# Antibody replacements around a tryptophan of cystatin cpi-2

A tryptophan, flanked by a proline and acidic residues, stood out in the modelled antibody site on cystatin cpi-2 from Brugia malayi. All structures and binding effects described here were inferred by computation, and none was measured.

Target sequence: LIHRREIPHMESKGQMQRGQVLLGGWQERSPEDNEILELLPSVLTKVNQQSNDEYHLMPIKLLNVSSQVVAGVKYKMEVQVARSECKKSASEQVNLKTCKKLEGHPDQVMTLEVWEKPWEDFLQVNILETKVLSSV

Starting antibody Fv: VH: EVQLVESGGGLVQPGGSLRLSCAASGFTFSDYNMNWVRQAPGKGLEWVSWIKRDSSRRYYADSVKGRFTISRDNAKNSLSLQMNSLRDEDTAVYYCARIERKGDHIAMDVWGQGTTVTVSS VL: DIQMTQSPSSVSASVGDRVTITCRASQGISDELAWYQQKPGKAPKFLIYADGTLDSGVPSRFSGSGSGTDFTLTISSLQPEDFATYYCLQYFSIPFTFGGGTKVEIK

Predicted structure:
């Protein structure tokens, strides 16, 4: 239902920021928000831990993101990712920021649910959907 | 003797910038997450920003997001708050605070004395 | 954001009185709330978690309780040094939010 929890507003110009509370308590966020972009390497590290791919996936672009007020914060995001030249078989710790995109493979768009509680060193990532982008 | 000491406050015009610093001593600074909290004259406390002990995560109140940047230098035991595009409503005493963690509970168990920022046109 | 509504905004009481301060969260926050004391001209000081766990050195006349949305701080026998403003803080989710404060004045 309904109305999510009521947020009391003083009816006034300028106080009505942008964006409205979305259904289910989700709020649209900017995909250019540095607070969220800062999280992407850790999110992709979790994604890569769930994959049998020979190569580490690397983030290409955050396409959209919403957040939900829970213990910590939950995000729902669509991230464009690509295989990188960094192999999982390498024994060195991988830094996704320095990996280069592996050419010859189509990018993918992943829909992810991310739950973060940084004061508990907790990060959980569920892959909800993966779409391979057309090679056209 | 665990201590936090803020500095860098002062008078600035709207649209200006200031950088606050917080010097830590008496504890292993790199083990602790850190906060900035502010208090406008005659008003209550407002959480401003948080940074993880290794700088891997930062959070900001909506009122300062995009204008303020929290950072730390663990080698120098210092916390900083870069404040840009200052507004009248940013006038406040700014406190740095250490976050203590006890299981799933956290608290700001050590605070500095505060440094005053006045934004006046 | 989680809003914390603190009441009363102020209270006048005598030494020895029992004082109760409440905070109400706009949604459930489990027990992830902490109380702070601030004396005039001083930085805030952590007192107690919602589950009643006191900070080191805080007198046992302070007690905290609550879970979900409703939380209380109780001073069982008010002392002159308890003249201060008290704040609750929820740390259940980002952004962290304080209550508006309760000023305790001793008659």
């Amino acid at each position: 239902l309904i109305h999510r929890r009521e947020i009391p507003h003083m009816e006034s110009k300028g106080q009505m920021q942008r964006g409205q509370v979305l259904l289910g308590g989700w709020q649209e966020r900017s995909p250019e928000d540095n607070e969220i972009l800062e999280l992407l390497p850790s999110v992709l590290t979790k994604v890569n831990q769930q994959s049998n791919d020979e190569y580490h996936l690397m983030p290409i672009k955050l396409l959209n993101v919403s957040s939900q007020v829970v213990a910590g914060v939950k995000y729902k995001m669509e991230v464009q990712v690509a295989r990188s030249e960094c192999k999982k078989s390498a024994s060195e710790q991988v830094n996704l920021k320095t990996c280069k995109k592996l050419e010859g493979h189509p990018d993918q768009v992943m829909t992810l649910e991310v739950w973060e509680k940084p004061w508990e060193d907790f990060l959980q990532v569920n892959i909800l959907e993966t779409k391979v982008l057309s090679s056209v | 003797e665990v201590q936090l000491v803020e500095s860098g406050g002062g008078l600035v015009q709207p649209g200006g910038s200031l950088r606050l610093s917080c010097a830590a001593s008496g504890f292993t600074f790199s083990d602790y997450n850190m906060n900035w909290v502010r208090q406008a004259p005659g008003k209550g406390l407002e959480w401003v920003s948080w940074i993880k002990r290794d700088s891997s995560r930062r959070y900001y109140a909506d009122s300062v997001k995009g204008r303020f940047t929290i950072s730390r230098d663990n080698a120098k035991n210092s916390l900083s708050l870069q404040m840009n595009s200052l507004r009248d409503e940013d006038t406040a005493v700014y406190y740095c605070a250490r976050i203590e963690r006890k299981g799933d509970h956290i608290a700001m168990d050590v605070w500095g004395q505060g440094t005053t920022v006045t934004v006046s046109s | 954001d989680i809003q914390m509504t603190q009441s009363p905004s102020s209270v006048s009481a005598s030494v020895g009185d029992r004082v109760t301060i409440t905070c109400r969260a706009s949604q459930g926050i489990s027990d992830e709330l902490a109380w702070y004391q601030q004396k005039p001209g001083k930085a805030p000081k952590f007192l107690i978690y919602a589950d009643g766990t006191l900070d080191s050195g805080v007198p046992s006349r302070f007690s905290g309780s609550g879970s979900g949305t409703d939380f209380t701080l109780t001073i069982s026998s008010l002392q002159p040094e308890d003249f201060a403003t008290y704040y609750c803080l929820q740390y259940f989710s980002i952004p962290f939010t304080f209550g508006g404060g309760t000023k305790v004045e001793i008659k």

Numbering is sequential along each chain, not by an antibody scheme. Antibody residues are marked HC (heavy chain) or LC (light chain), and unmarked residues belong to the target.

## CDR-H3 and CDR-L3 around Trp119

The first design was HC R53K + HC D104K + LC I94V. HC Arg53 had formed a salt bridge with Asp121, HC Asp104 lay near Glu120, and LC Ile94 packed against Trp119. It ranked higher and became the parent sequence, the base for further replacements. HC Lys53 lost the bridge, HC Lys104 grazed Glu120, and LC Val94 still met Trp119. Relief of repulsion between two carboxylates was a plausible reason, though no replacement was isolated.

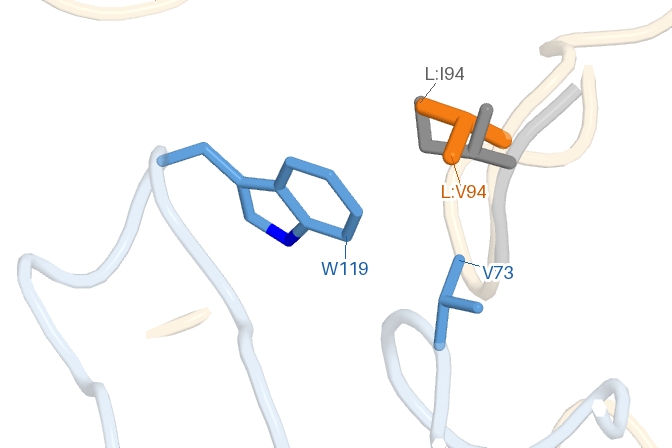
LC I94V is shown near Val73 and Trp119, with the old side chain gray, the new one orange and target residues blue. Each close-up shows one of several predicted models, with close polar atoms joined by dashes; a bond that most other predictions lack is treated as absent in the text.

In HC I99E + HC I106V + LC T53S + LC S93G, two of the old residues had steady contacts: HC Ile106 rested on Trp119, and LC Ser93 hydrogen-bonded to the backbone of Val70 and Gly72. The combination was expected to hurt and was dropped. Those contacts disappeared, as did HC Trp50 packing on Trp119, which HC Glu99 only brushed. Thinner packing around the indole may have contributed.

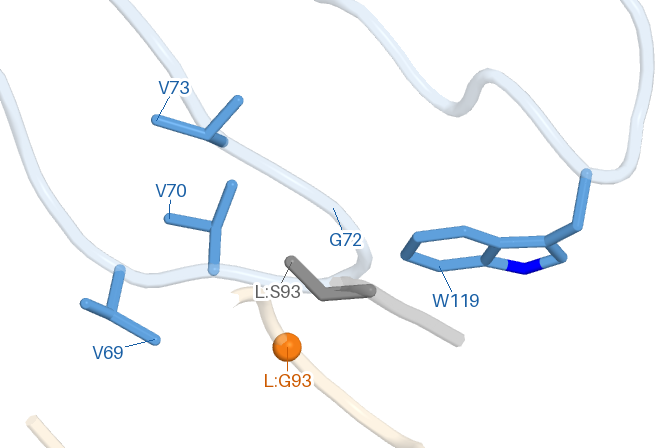
LC S93G is shown with Val69, Val70, Gly72, Val73 and Trp119.

Next came HC Y59F + HC R101F + LC F92H. HC Tyr59 had hydrogen-bonded to Glu116, HC Arg101 engaged the Trp119 backbone, Glu120 and Asp121, and LC Phe92 covered Val70 and Ala71. The ranking hardly moved, so the parent sequence stayed. Both new phenylalanines packed without the former polar bonds, while LC His92 added a bond to the Ala71 backbone. Gains and losses may have cancelled.

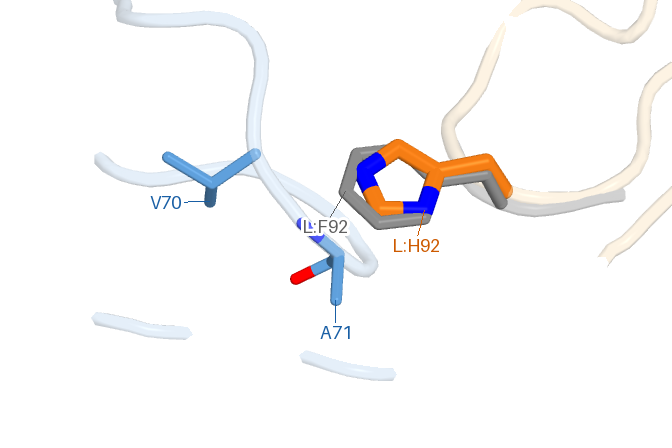
LC F92H is shown beside Val70 and Ala71.

HC I99E + HC K102E + LC S93G + LC P95L again removed the LC Ser93 bonds to Val70 and Gly72; the other old residues had no steady target partner. This design was predicted to boost binding and was carried forward. The new residues made slight contact at most, but LC Phe92 gained Val69 and LC Val94 gained Gly72 and Val73. Adding glycine and removing proline perhaps let CDR-L3 settle against this nonpolar stretch, outweighing the lost bonds from HC Arg57 to Glu38 and Tyr75.

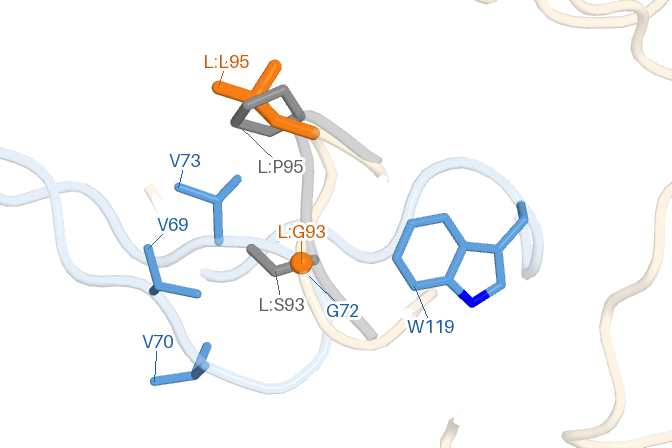
LC S93G + LC P95L is shown with Val69, Val70, Gly72, Val73 and Trp119.

## The acidic patch and the rim

HC R57W + HC R101M replaced two arginines. HC Arg57 had paired with Glu116, touched Leu39 and bonded to the Glu35 backbone, while HC Arg101 contacted Trp119 and Glu120. The design ranked far lower and was discarded. No reliable pose emerged. Losing two positive charges against an acidic surface was a likely cause, and the earlier tolerance of HC Phe101 cast more suspicion on HC position 57.

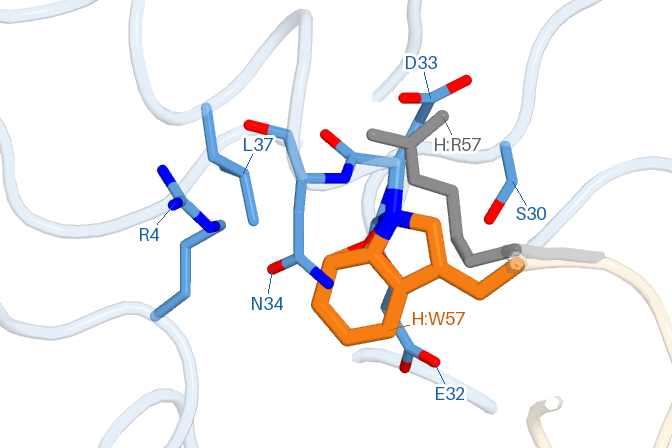
HC R57W is shown with Arg4, Ser30, Glu32, Asp33, Asn34 and Leu37, the old binder laid onto the new pose.

HC A107P + LC S30D + LC T53S changed residues with no lasting target contact. Predicted binding was essentially unchanged, and the design was not kept. The new side chains also stayed clear. Elsewhere, a new salt bridge from HC Asp62 to Arg18 may have offset lost packing on Trp119 and Val69.

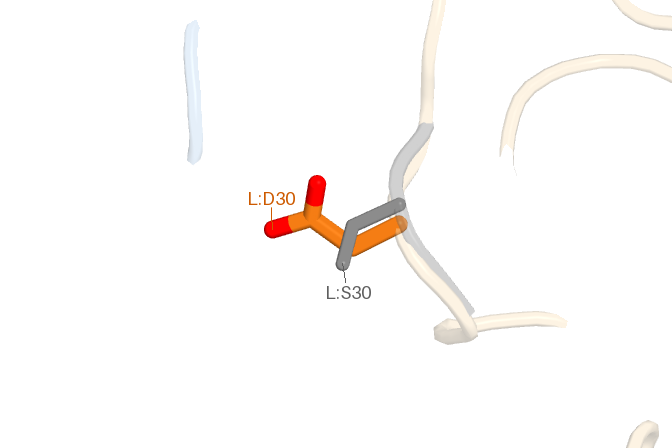
LC S30D is shown with no target residue close enough to draw.

## CDR-L3 along Val69 to Val73

LC F92Y + LC V94I enlarged two packing residues. LC Phe92 had covered Val69 through Ala71, and LC Val94 lay among Gly72, Val73, Pro118 and Trp119. The pair was predicted to diminish binding and was set aside. Both kept their partners, and LC Tyr92 even added a bond to the Ala71 backbone, so the contacts did not explain the decline.

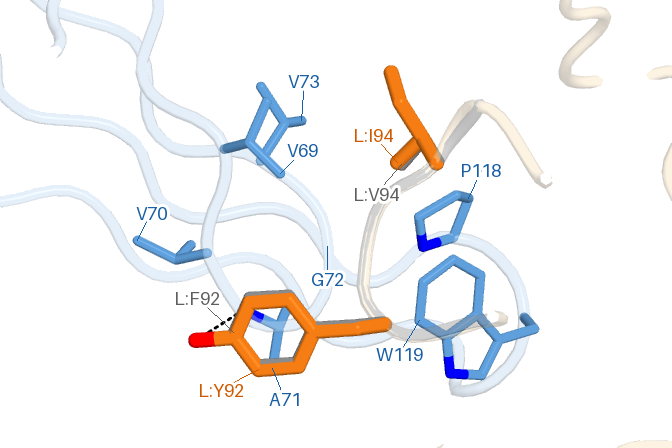
LC F92Y + LC V94I is shown with Val69 through Val73, Pro118 and Trp119, the old binder laid onto the new pose.

HC N33Q + LC G93S + LC V94L followed. HC Asn33 and LC Gly93 had both skimmed Trp119, whereas LC Val94 packed between it and Val73. A large loss of binding was predicted, and the parent sequence stood. The antibody could not be placed with confidence. Three larger residues around one indole might have crowded it.

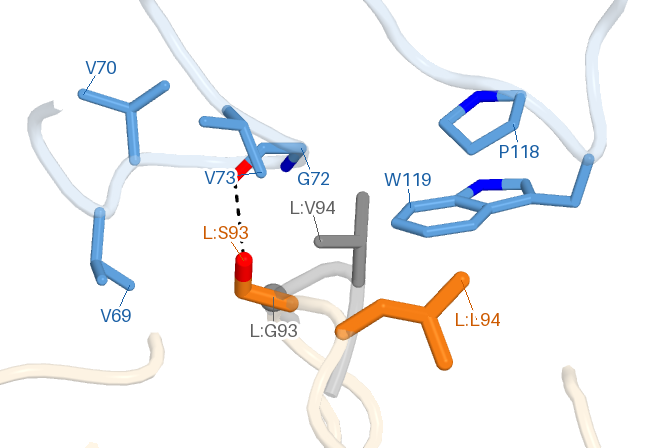
LC V94L + LC G93S is shown with Val69, Val70, Gly72, Val73, Pro118 and Trp119.

## The loops around Pro118 to Asp121

HC E100K + HC A107P altered two CDR-H3 residues that had no steady hold on the target. It ranked slightly higher and became the parent sequence. Neither new residue gained a contact, and HC Ile106 left Trp119, so direct contacts offered no explanation. The charge reversal may have suited the acidic site at a distance.

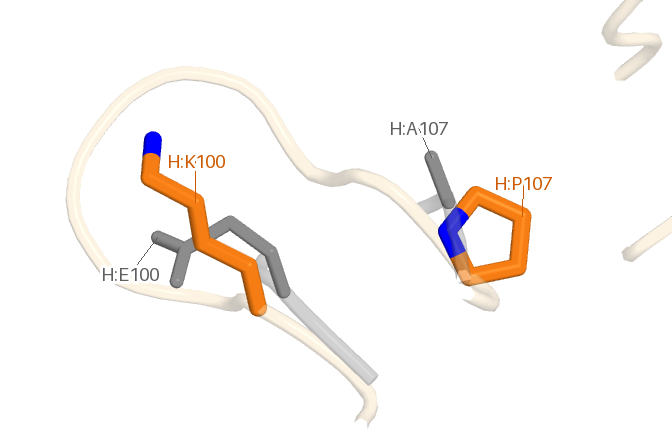
HC E100K + HC A107P is shown with the old binder laid onto the new pose and no target residue near enough to draw.

Before HC W50L + LC G93Y, HC Trp50 lay against Pro118 and Trp119, and LC Gly93 brushed Val69, Val70, Gly72 and Trp119. The replacements were expected to hurt badly and were rejected. With no trustworthy pose, the cause remained open: loss of a broad aromatic surface, a ring forced into a tight turn, or both.

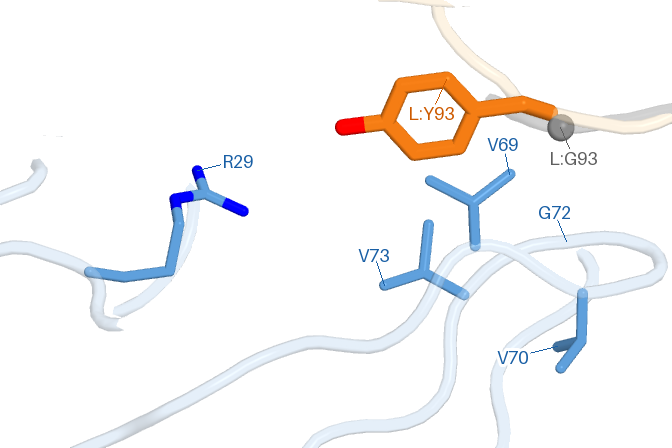
LC G93Y is shown with Arg29, Val69, Val70, Gly72 and Val73.

HC K52S + LC F92Y + LC G93D + LC V94I replaced the lysine paired with Asp121 and the CDR-L3 residues facing Val69 through Val73 and Trp119. This design ranked far below the parent sequence, which was retained. Its placement was too uncertain to assign contacts. A carboxylate at LC position 93 would plausibly be costly to bury against nonpolar residues, although the other replacements could have contributed.

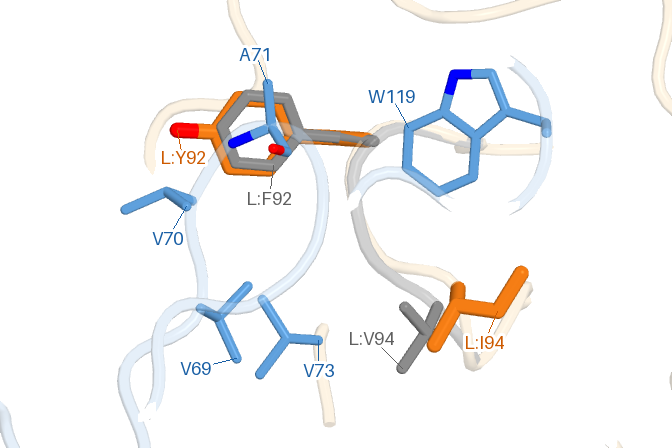
LC F92Y + LC V94I is shown with Val69, Val70, Ala71, Val73 and Trp119, the old binder laid onto the new pose.

## The periphery and the Trp119 flanks

HC S30R + LC S30D + LC T53S involved small polar residues without stable target contacts. The outcome was neutral, and nothing was carried forward. The replacements made no steady contacts either, probably because they lay too far out.

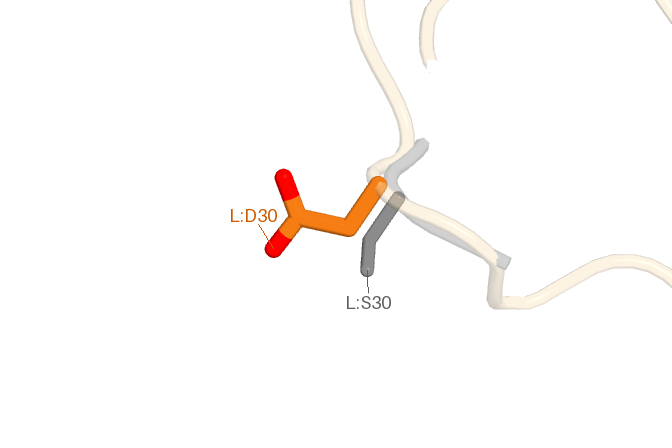
LC S30D is shown without any target residue in drawing range.

In HC R101K + LC V94I, the old arginine had packed on Trp119 and bonded to its backbone, and the valine had met Gly72, Val73, Pro118 and Trp119. The design ranked about level and was not adopted. LC Ile94 kept the same partners, while HC Lys101 lost touch and HC Ile106 returned to Trp119. The arginine's contacts thus appeared replaceable.

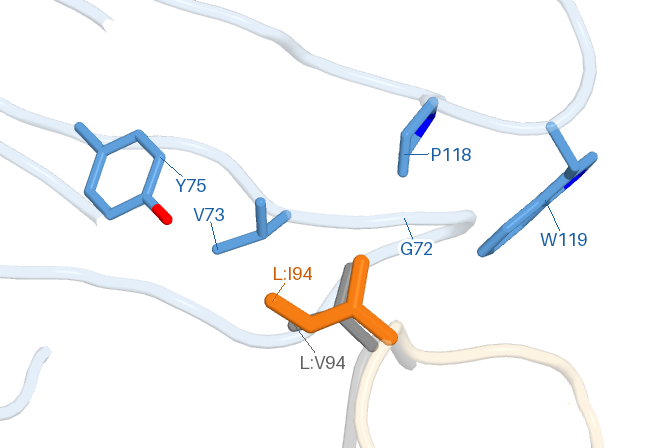
LC V94I is shown with Gly72, Val73, Tyr75, Pro118 and Trp119.

HC K52R + HC E99I + HC E102K + LC V94I changed that valine again, along with HC Lys52 (paired with Asp121), HC Glu99 (grazing Trp119) and the unengaged HC Glu102. Predicted binding diminished, and the parent sequence stayed. HC Arg52 kept the salt bridge and added Pro118 contacts, but LC Ile94 and HC Arg101 no longer packed on Trp119. That loss may have mattered, even though HC Ile106 regained the ring.

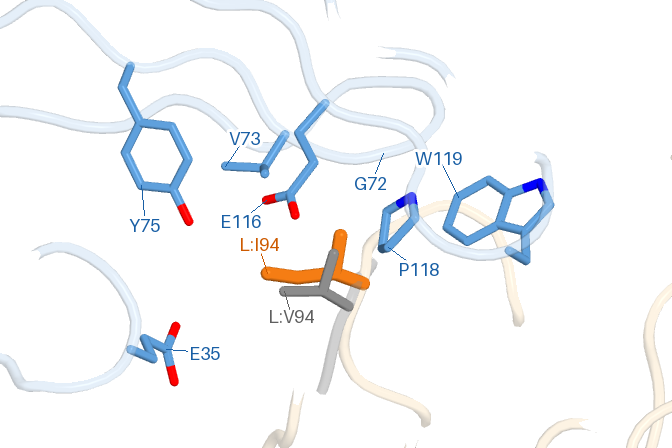
LC V94I is shown with Glu35, Gly72, Val73, Tyr75, Glu116, Pro118 and Trp119.

## CDR-H2 and the light-chain edge

HC W50I + HC R57H + LC Q27F spanned the interface. HC Trp50 had covered Pro118 and Trp119, HC Arg57 paired with Glu116, and LC Gln27 bonded to the backbone of Gly24 and Val69. The design ranked much lower and was abandoned. In the different pose that resulted, HC Ile50 had no steady partner, HC His57 bonded to Leu63 and Asn64, and LC Phe27 kept only Val69 packing. Too many anchors had probably gone at once.

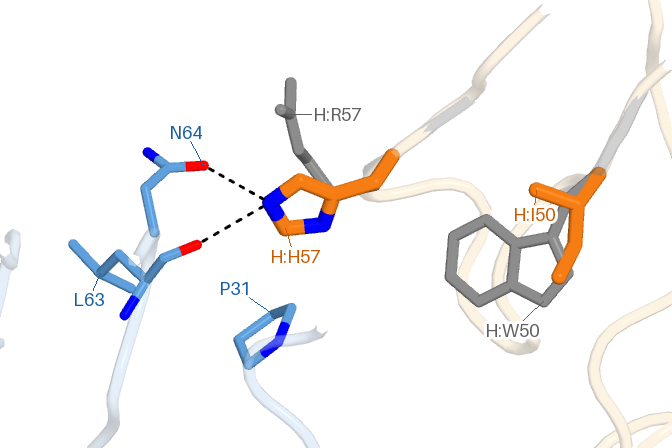
HC R57H + HC W50I is shown with Pro31, Leu63 and Asn64, the old binder laid onto the new pose.

HC K52V + LC G28R + LC F92Y replaced, respectively, the partner of Asp121, a glycine backbone-bonded to Leu22, and the ring over Val69 through Ala71. It was expected neither to help nor to hurt and was left behind. The Asp121 and Leu22 bonds vanished, but LC Tyr92 bonded to the Ala71 backbone, HC Tyr59 bonded to Tyr75, and HC His105 reached Trp119, possibly compensating.

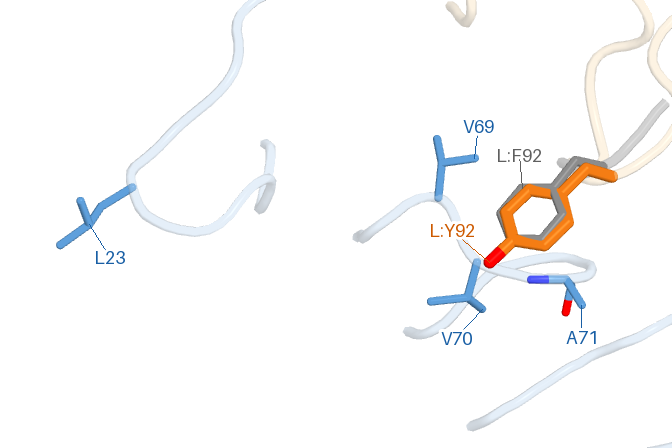
LC F92Y is shown with Leu23, Val69, Val70 and Ala71.

HC E99I + LC G93S restored two starting residues where glutamate and glycine had made only glancing contacts, including with Trp119. The ranking was about the same, leaving the parent sequence in place. HC Ile99 had no steady contact, and LC Ser93 did not recover its earlier hydrogen bonds. This hinted that the fourth design owed more to LC P95L or HC K102E than to these two positions.

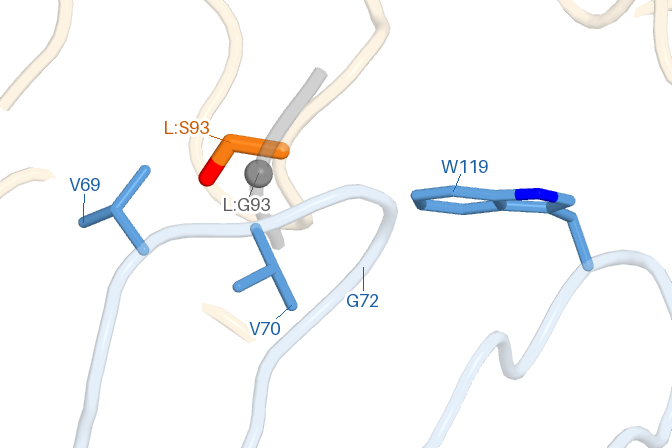
LC G93S is shown with Val69, Val70, Gly72 and Trp119.

## The whole interface

The best design overall was the ninth, carrying HC R53K + HC I99E + HC E100K + HC K102E + HC D104K + HC A107P + LC S93G + LC I94V + LC P95L. It ranked far higher than the start, and its interface was predicted with moderate confidence.

Final sequence: VH: EVQLVESGGGLVQPGGSLRLSCAASGFTFSDYNMNWVRQAPGKGLEWVSWIKKDSSRRYYADSVKGRFTISRDNAKNSLSLQMNSLRDEDTAVYYCAREKREGKHIPMDVWGQGTTVTVSS VL: DIQMTQSPSSVSASVGDRVTITCRASQGISDELAWYQQKPGKAPKFLIYADGTLDSGVPSRFSGSGSGTDFTLTISSLQPEDFATYYCLQYFGVLFTFGGGTKVEIK

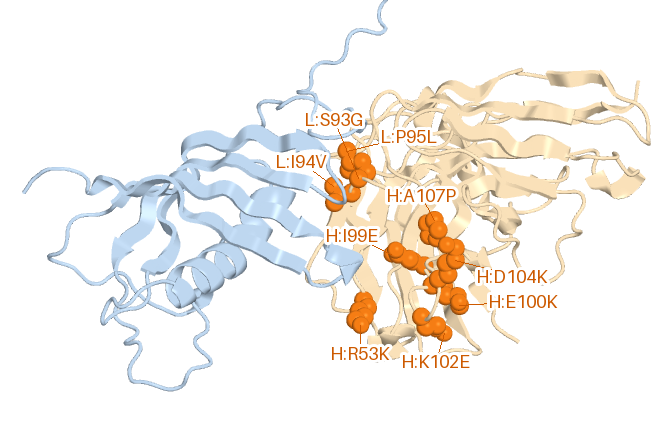
The final complex is shown with the target pale blue, the binder pale orange and side chains that differ from the start as orange spheres.

The predictions favored a nonpolar enclosure for Pro118 and Trp119, formed by the broad ring of HC Trp50 and the compact LC Val94. Along Val69 to Val73 they favored an aromatic residue at LC position 92 and glycine or serine at LC position 93, with LC Leu95 possibly helping the loop fit. LC Gln27 supplied hydrogen bonds to the target backbone nearby.

On the acidic side, they favored the long, positive HC Arg57 against Glu116 and lysine over aspartate at HC position 104, near Glu120. HC Arg58 and HC Lys65 added modelled salt bridges but were never varied. The polar bonds of HC Lys52, HC Tyr59 and HC Arg101 were dispensable in some combinations.

The predictions argued against designs that replaced HC Trp50 or HC Arg57, or that put a bulky or acidic residue at LC position 93. Enlarging LC Val94 was neutral at best. Because every design combined replacements, these preferences remained inferences about individual positions.